Engineer: The target is a lactoylglutathione lyase family protein, with this sequence: MAKNQVVHYEIPAEQPETLSKFYSDLFGWTFQKIPVPGLEFWLCNAAEANSPGINAAVIQRQNPQQPSMNYVGVESIDAIIEKATATGATVALPKMPVPGGRAIAVVIDPQGNLFGLMEEPTQ

The starting minibinder is: SKQFSQAKQRKAVATQREFLMKALEKSRKEQGLTEFNAVVVTVKKSEFLAFFKEKHPDDEDVQEIGRRALRFAERLAKAGQAWIHFRIKN

In silico complex, binder last:
């Protein structure tokens, strides 16, 4: 069950394979290139089941200003968006399906910081 | 800055999603994919804004919420994250 905690970290890169190698050499992270049309995306399972940590991904940057971004795992993106927009947030990307049956959204907090939401499939 | 009612926020978010889901589904079909998978979808700013006007012709607040969302997405980062990426063009 989602606990409203950061569960994923997204790192933008000009050259994703190169940056993935940097982190692999530095921290021993293991990256797997995910074969997704139109997007260079490297997934890292840095977290282990019985230790603190979150998984990361290296993704091709599309905008020089694109920041690193955290995703919060939530039970309902719709419920969180409702609360967020009532208190000054802006929705940059509404709830959208992603591979594996999950959904994401992207929100801008009242001070302009991007953050993501991730919802696991029901059942 | 102006804060909009919850009802108008809901309408704007639903309209954003409807537009983007249609663009995503079109891209999936054009690429011949049977699973969920278009990860980069180019959308035109004018088509996004026209869709808002079409859906909410008499509601300037909902249209303004859409304009703000588009400006933010264009300025700071593309919509779409590890799995989905939208490019915005004129």
């Amino acid at each position: 069950m989602a606990k409203n905690q950061v569960v994923h970290y997204e790192i933008p890169a000009e050259q994703p394979e190169t940056l993935s190698k940097f982190y692999s050499d530095l921290f021993g992270w293991t990256f797997q290139k995910i074969p997704v049309p139109g997007l260079e995306f490297w997934l890292c399972n840095a977290a282990e089941a019985n230790s603190p940590g979150i998984n990361a991904a290296v993704i091709q940057r599309q905008n020089p200003q694109q920041p690193s971004m955290n995703y919060v795992g939530v039970e309902s993106i719709d419920a969180i968006i409702e609360k967020a927009t009532a208190t000054g947030a802006t929705v940059a990307l509404p709830k959208m399906p992603v591979p594996g049956g999950r959904a994401i959204a992207v929100v801008i907090d009242p001070q302009g910081n991007l953050f993501g939401l991730m919802e696991e499939p029901t059942q | 800055s102006k804060q909009f009612s919850q009802a108008k926020q809901r309408k704007a978010v639903a309209t954003q999603r409807e537009f983007l889901m249609k663009a995503l589904e079109k891209s999936r079909k054009e690429q011949g994919l049977t699973e969920f998978n278009a990860v980069v979808v180019t959308v035109k700013k004018s088509e996004f804004l026209a869709f808002f006007k079409e859906k909410h012709p008499d509601d300037e607040d909902v249209q303004e919420i859409g304009r703000r969302a588009l400006r933010f997405a264009e300025r700071l980062a593309k919509a779409g994250q590890a799995w989905i990426h939208f490019r915005i063009k004129n």

Analyst: All structures and binding outcomes here are predicted from modeled complexes, not measured.

Engineer: Give me a call on Arg10→His in the binder's first helix: keep, cut, or indifferent?

Analyst: Cut; predicted binding worsens. Arg10 forms a salt bridge with target Glu82, which the shorter, mostly neutral histidine only grazes. Binder Gln6 also loses hydrogen bonds to target Glu82 and the Ala86 backbone. The lost charge pairing is the likely cause.

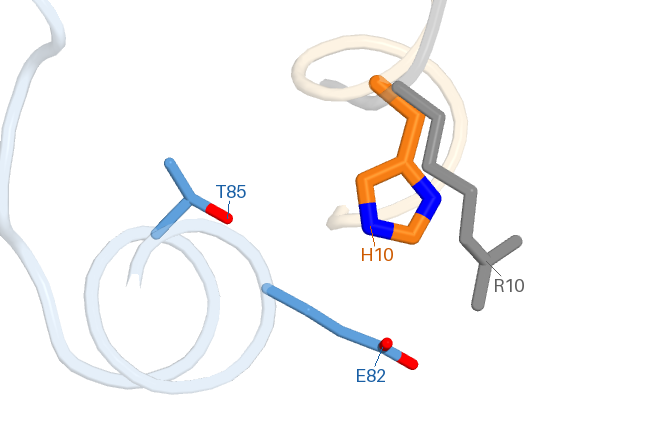
Arg10→His beside target Glu82 and Thr85, with the old side chain gray, the new one orange and target residues blue. Throughout, dashed lines are the polar contacts of just the one model drawn; the text follows the consensus of the predictions, so the two can differ.

Engineer: Should I expect Phe36→Asp, in a binder loop, to leave binding intact or change it?

Analyst: Expect a change for the better, making this variant the current lead. Phe36 rests against target Pro97, whereas aspartate lightly touches target Pro99 and Gly100. Binder Trp83 gains target Ile34, and binder Val40 loses target Gly38. A small polar residue may suit this loop, though the contacts don't clearly explain the gain.

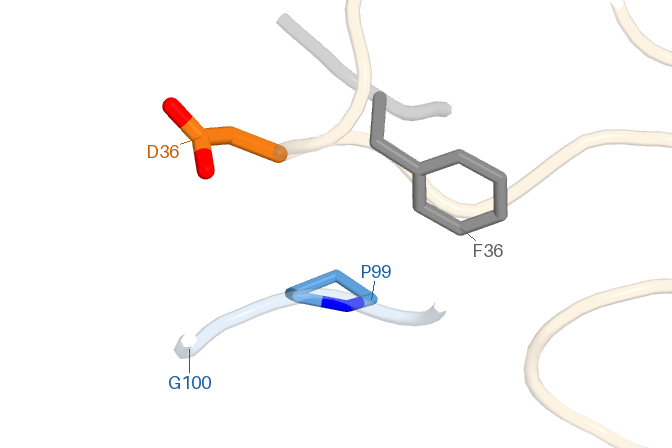
Phe36→Asp near target Pro99 and Gly100, with the old binder overlaid on the new pose.

Engineer: Do Arg75→Ala in the third helix and Gln81→Lys in the following loop give the target a stronger partner than the current lead?

Analyst: No, a weaker one is predicted. Arg75 hydrogen-bonds to the backbone of target Gly112, while Gln81 hydrogen-bonds to target Tyr71 and packs against it and Ile104. Neither replacement holds a steady contact, and binder Trp83 loses target Ile34 and Phe41. Either swap could be responsible.

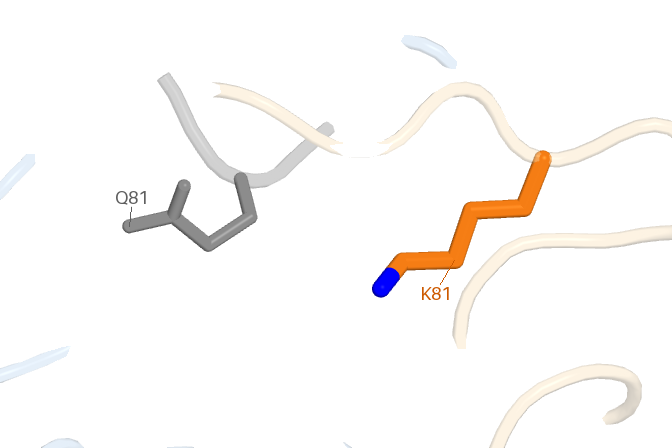
Gln81→Lys, with the old binder overlaid on the new pose.

Engineer: After Ala69→Ile in the third helix, does the binder attach better?

Analyst: No, about as before in the model, so alanine stays. Alanine skims target Val91, and isoleucine only skims Val91 and Thr90, although binder Leu76 gains target Ala92. The position seems too peripheral for extra bulk to help.

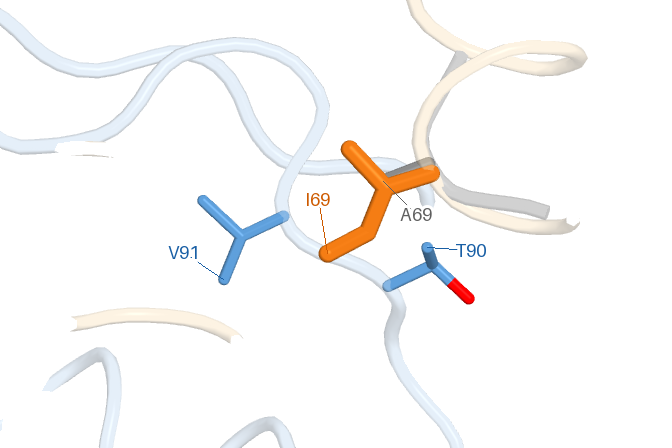
Ala69→Ile beside target Thr90 and Val91.

Engineer: Keep, cut, or indifferent on Ala73→Leu, one helical turn along?

Analyst: Keep; predicted binding improves, and this becomes the current lead. Alanine brushes target Ala92, and leucine extends that light contact to Leu93. Binder Ala79 gains target Gln66, while binder Gln81 loses packing with target Tyr71 and Ile104, and binder Trp83 with target Ile34. Leucine may fit this nonpolar patch better, but such faint contacts leave the reason uncertain.

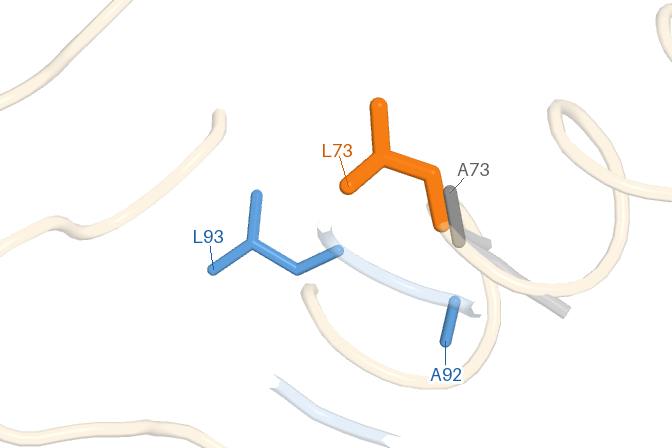
Ala73→Leu beside target Ala92 and Leu93.

Engineer: Should Met21→Phe in the first helix, with the loop swap Ala38→Ser, leave binding intact or change it?

Analyst: Change it for the worse, by prediction. Met21 lies against target Met96 and Pro97; phenylalanine retains only Pro97. Ala38 grazes target Pro35, Val36 and Pro99, while serine settles against Val36. Binder Trp83 trades target Pro99 for Tyr71. A rigid ring may fit less well than flexible methionine, but neither swap is isolated.

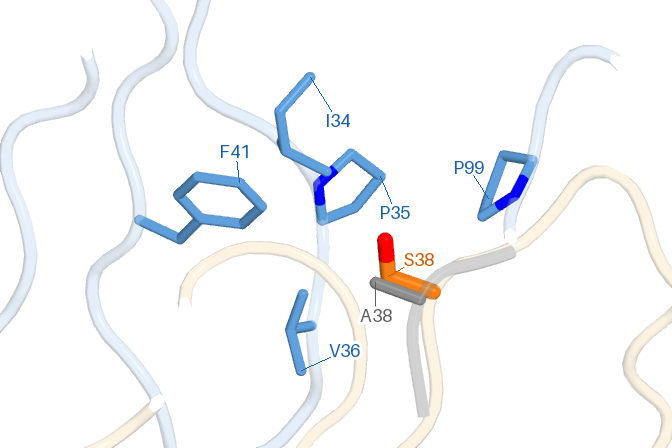
Ala38→Ser among target Ile34, Pro35, Val36, Phe41 and Pro99.

Engineer: Does Ala38→Val alone give the target a stronger partner?

Analyst: No, an equivalent one is predicted, so Ala38 stays. Valine turns alanine's glancing contacts into packing with target Ile34, Val36 and Pro99. However, binder Arg75 loses its bond to target Gly112, and binder Trp83 leaves target Phe41. The added hydrophobic contact may be offset by such losses.

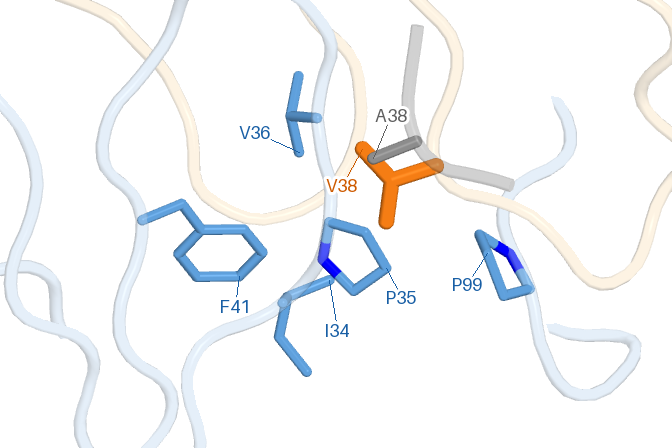
Ala38→Val among target Ile34, Pro35, Val36, Phe41 and Pro99.

Engineer: Does the binder attach better after the loop swap Ala82→Ile?

Analyst: No, modeled binding is about as before. Both residues touch target Phe41 and hydrogen-bond through their backbone to target Glu10, which needs no particular side chain. Isoleucine adds packing with target His8 and Glu10, while binder Ile84 loses target Met96. The current lead stands.

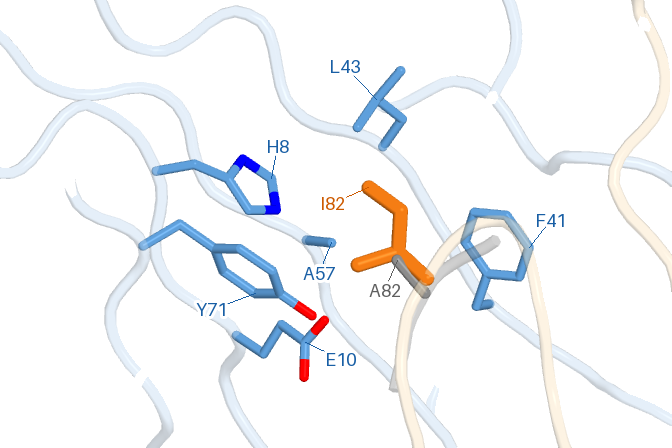
Ala82→Ile with nearby target residues including His8, Glu10 and Phe41.

Engineer: What's your call on Gln6→Asp with Gln9→Ser, early in the first helix?

Analyst: Indifferent; predicted binding is flat, and both glutamines stay. Gln6 hydrogen-bonds to target Glu82, Thr85 and Ala86, and Gln9 brushes target Thr85 and Ala89. The shorter replacements make no lasting contact, while binder Arg87 gains a bond to the backbone of target Gly38. The glutamines' contacts appear dispensable or compensated.

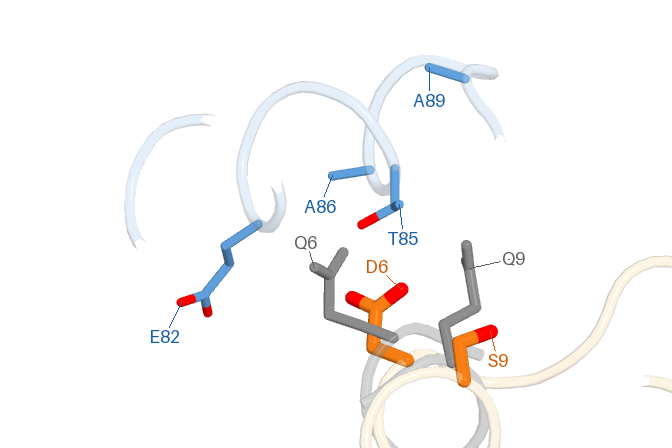
Gln6→Asp and Gln9→Ser near target Glu82, Thr85, Ala86 and Ala89.

Engineer: Should I expect Phe72→Tyr in the third helix to change binding?

Analyst: Expect it to leave binding intact, so the current lead holds. Either ring lies against target Thr90, Ala92 and Ile108, and binder Trp83 picks up target Tyr71. The added hydroxyl finds no hydrogen bond on the target, which may explain the tie.

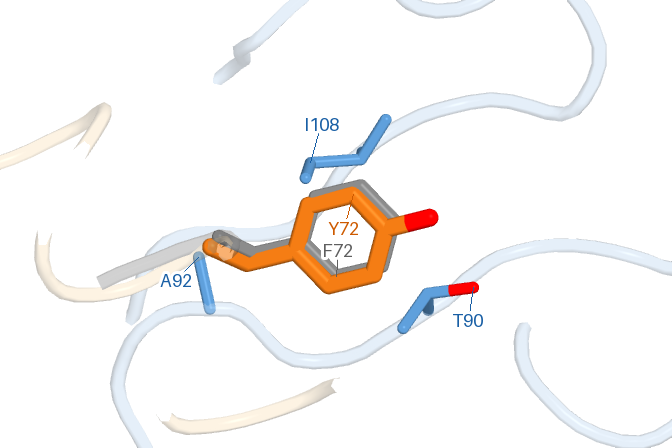
Phe72→Tyr against target Thr90, Ala92 and Ile108.

Engineer: Do Val40→Leu in the first strand and Ala79→Gln in the third helix make a stronger partner?

Analyst: No, an equivalent one in the model, and neither carries forward. Val40 skims target Val36 and Pro37, while leucine packs against Pro37. Gln79 keeps alanine's contact with target Gln66 and adds a backbone hydrogen bond to it. These target loops seem to accept longer side chains without rewarding them.

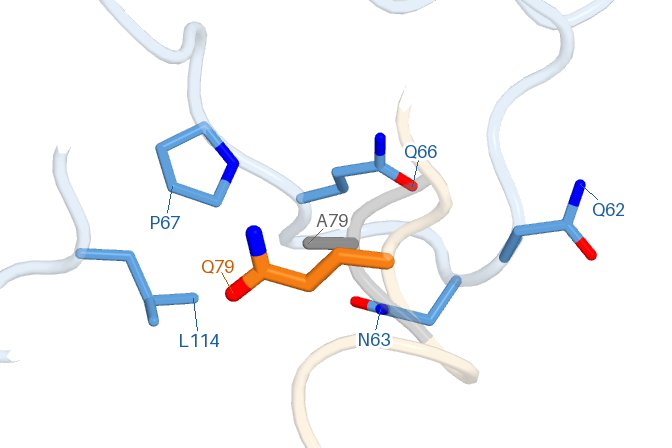
Ala79→Gln near target Gln62, Asn63, Gln66, Pro67 and Leu114.

Engineer: After Lys78→Gly, late in the third helix, does the binder attach better?

Analyst: No, about as before by prediction, so lysine stays. It only grazes target Gln62, Asn63 and Gln66, and glycine still grazes Gln62. Binder Arg75 loses target Gly112 and Leu114, while the backbones of binder Gly80 and Gln81 gain bonds to target Tyr71 and Glu10, respectively. The lysine side chain probably contributes little.

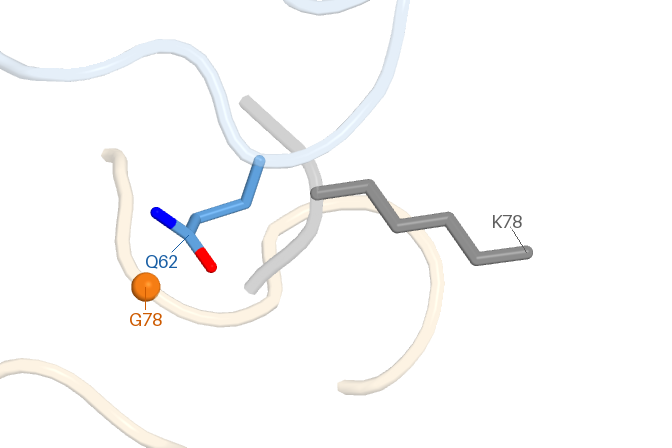
Lys78→Gly near target Gln62, with the old binder overlaid on the new pose.

Engineer: Give me a call on Gln16→Met in the first helix, together with Phe72→Ala.

Analyst: Keep; computed binding improves, making this the current lead. Methionine gives up glutamine's hydrogen bond to the backbone of target Ala92 but still rests on target Pro94. Ala72 retains target Ala92 and Ile108 while losing Thr90, and binder Gln81 regains target Ile104. Nonpolar methionine may suit the proline, or the smaller alanine may let the helix settle; neither swap can take the credit alone.

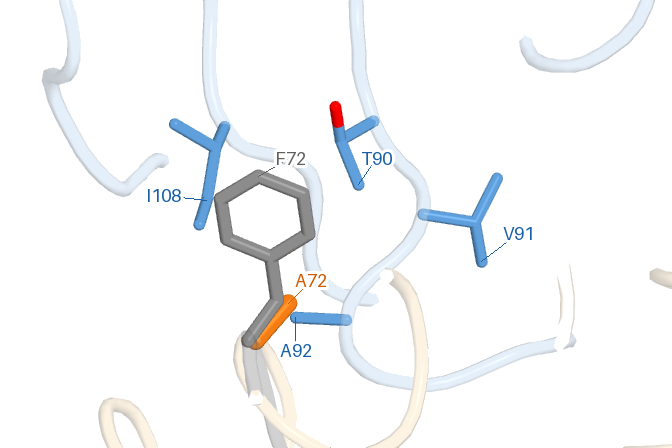
Phe72→Ala beside target Thr90, Val91, Ala92 and Ile108.

Engineer: Should the loop swap Asp36→Ser leave binding intact or change it?

Analyst: Leave it intact, the model says, so aspartate stays. Aspartate brushes target Pro99 and Gly100, and serine just Pro99. This suggests the earlier gain comes from replacing bulky phenylalanine with something small and polar, with no need for negative charge.

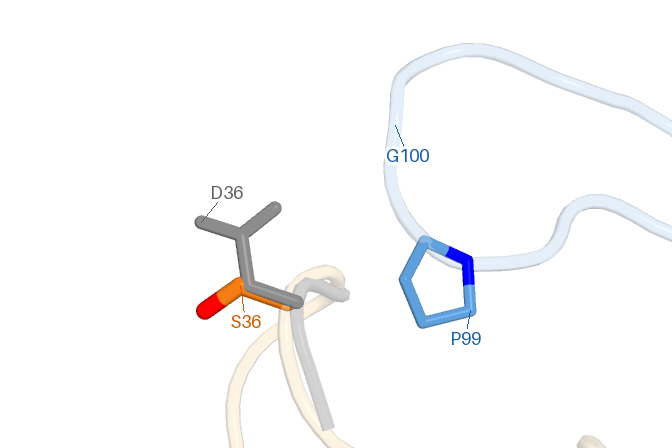
Asp36→Ser near target Pro99 and Gly100.

Engineer: Does Gln81→Met, with Ile84→Val in the second strand, give the target a stronger partner?

Analyst: No, an equivalent one is predicted, and neither swap is kept. Gln81 touches target Ile104, whereas methionine meets target Leu93. Ile84 packs against target Val98, but the shorter valine only skims Val98 and Pro97. Binder Ala38 gains target Phe41, and binder Ala82 regains its bond to target Glu10. Gains and losses may balance.

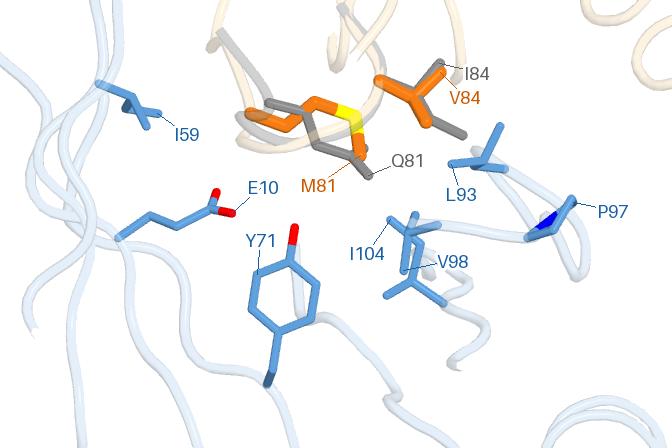
Gln81→Met and Ile84→Val with target residues including Leu93, Pro97, Val98 and Ile104.

Engineer: Does the binder attach better after the loop swap Trp83→Tyr?

Analyst: No, predicted binding is about as before, so tryptophan stays. Both rings contact target Phe41, Val98 and Pro99. Tyrosine loses target His8, Tyr71, Ile104 and Met118 but hydrogen-bonds to target Arg102. Binder Gln81 and Ala82 also gain bonds to target Tyr71 and Glu10, respectively, so polar contacts may compensate for the smaller ring.

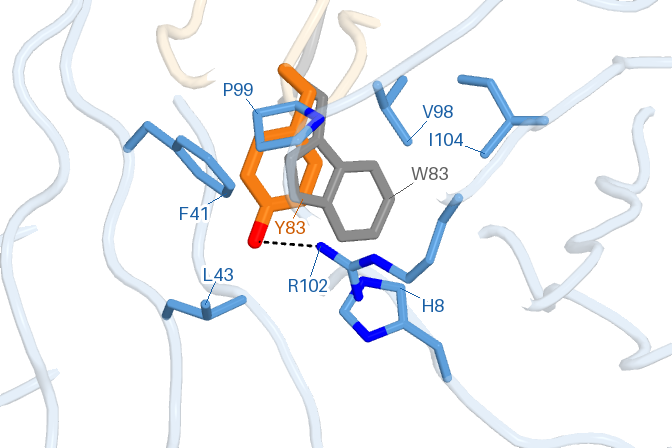
Trp83→Tyr with target residues including Phe41, Val98, Pro99 and Arg102.

Engineer: Which variant is best overall?

Analyst: The one combining Gln16→Met, Phe36→Asp, Phe72→Ala and Ala73→Leu, predicted to bind far better than the start: SKQFSQAKQRKAVATMREFLMKALEKSRKEQGLTEDNAVVVTVKKSEFLAFFKEKHPDDEDVQEIGRRALRALERLAKAGQAWIHFRIKN

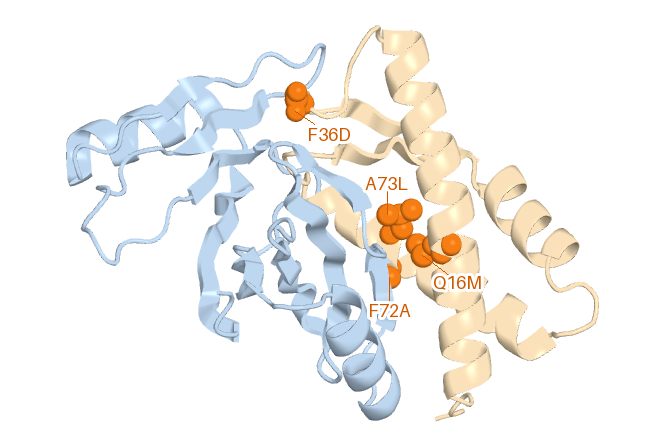
The final complex, with the target pale blue, the binder pale orange and side chains that differ from the start as orange spheres.

Engineer: What does this target want from a binder?

Analyst: The predictions favor a broad nonpolar interface with a salt bridge from binder Arg10 to target Glu82. In the first helix, Val13, Met16, Leu20, Met21 and Leu24 cover the target's stretch from Val91 to Pro97. In the third, Leu76 meets target Met69, Leu93 and Val106, with leucine preferred to alanine at binder position 73. Alanine at 72 is favored in combination with Met16. Binder position 83 works with either tryptophan or tyrosine against target Phe41, Val98 and Pro99, while binder position 36 does better small and polar.

They disfavor histidine at binder position 10, phenylalanine at 36, and the pairs Arg75→Ala with Gln81→Lys and Met21→Phe with Ala38→Ser. Extra bulk at binder positions 38, 69 or 82 adds contact without improving predicted binding.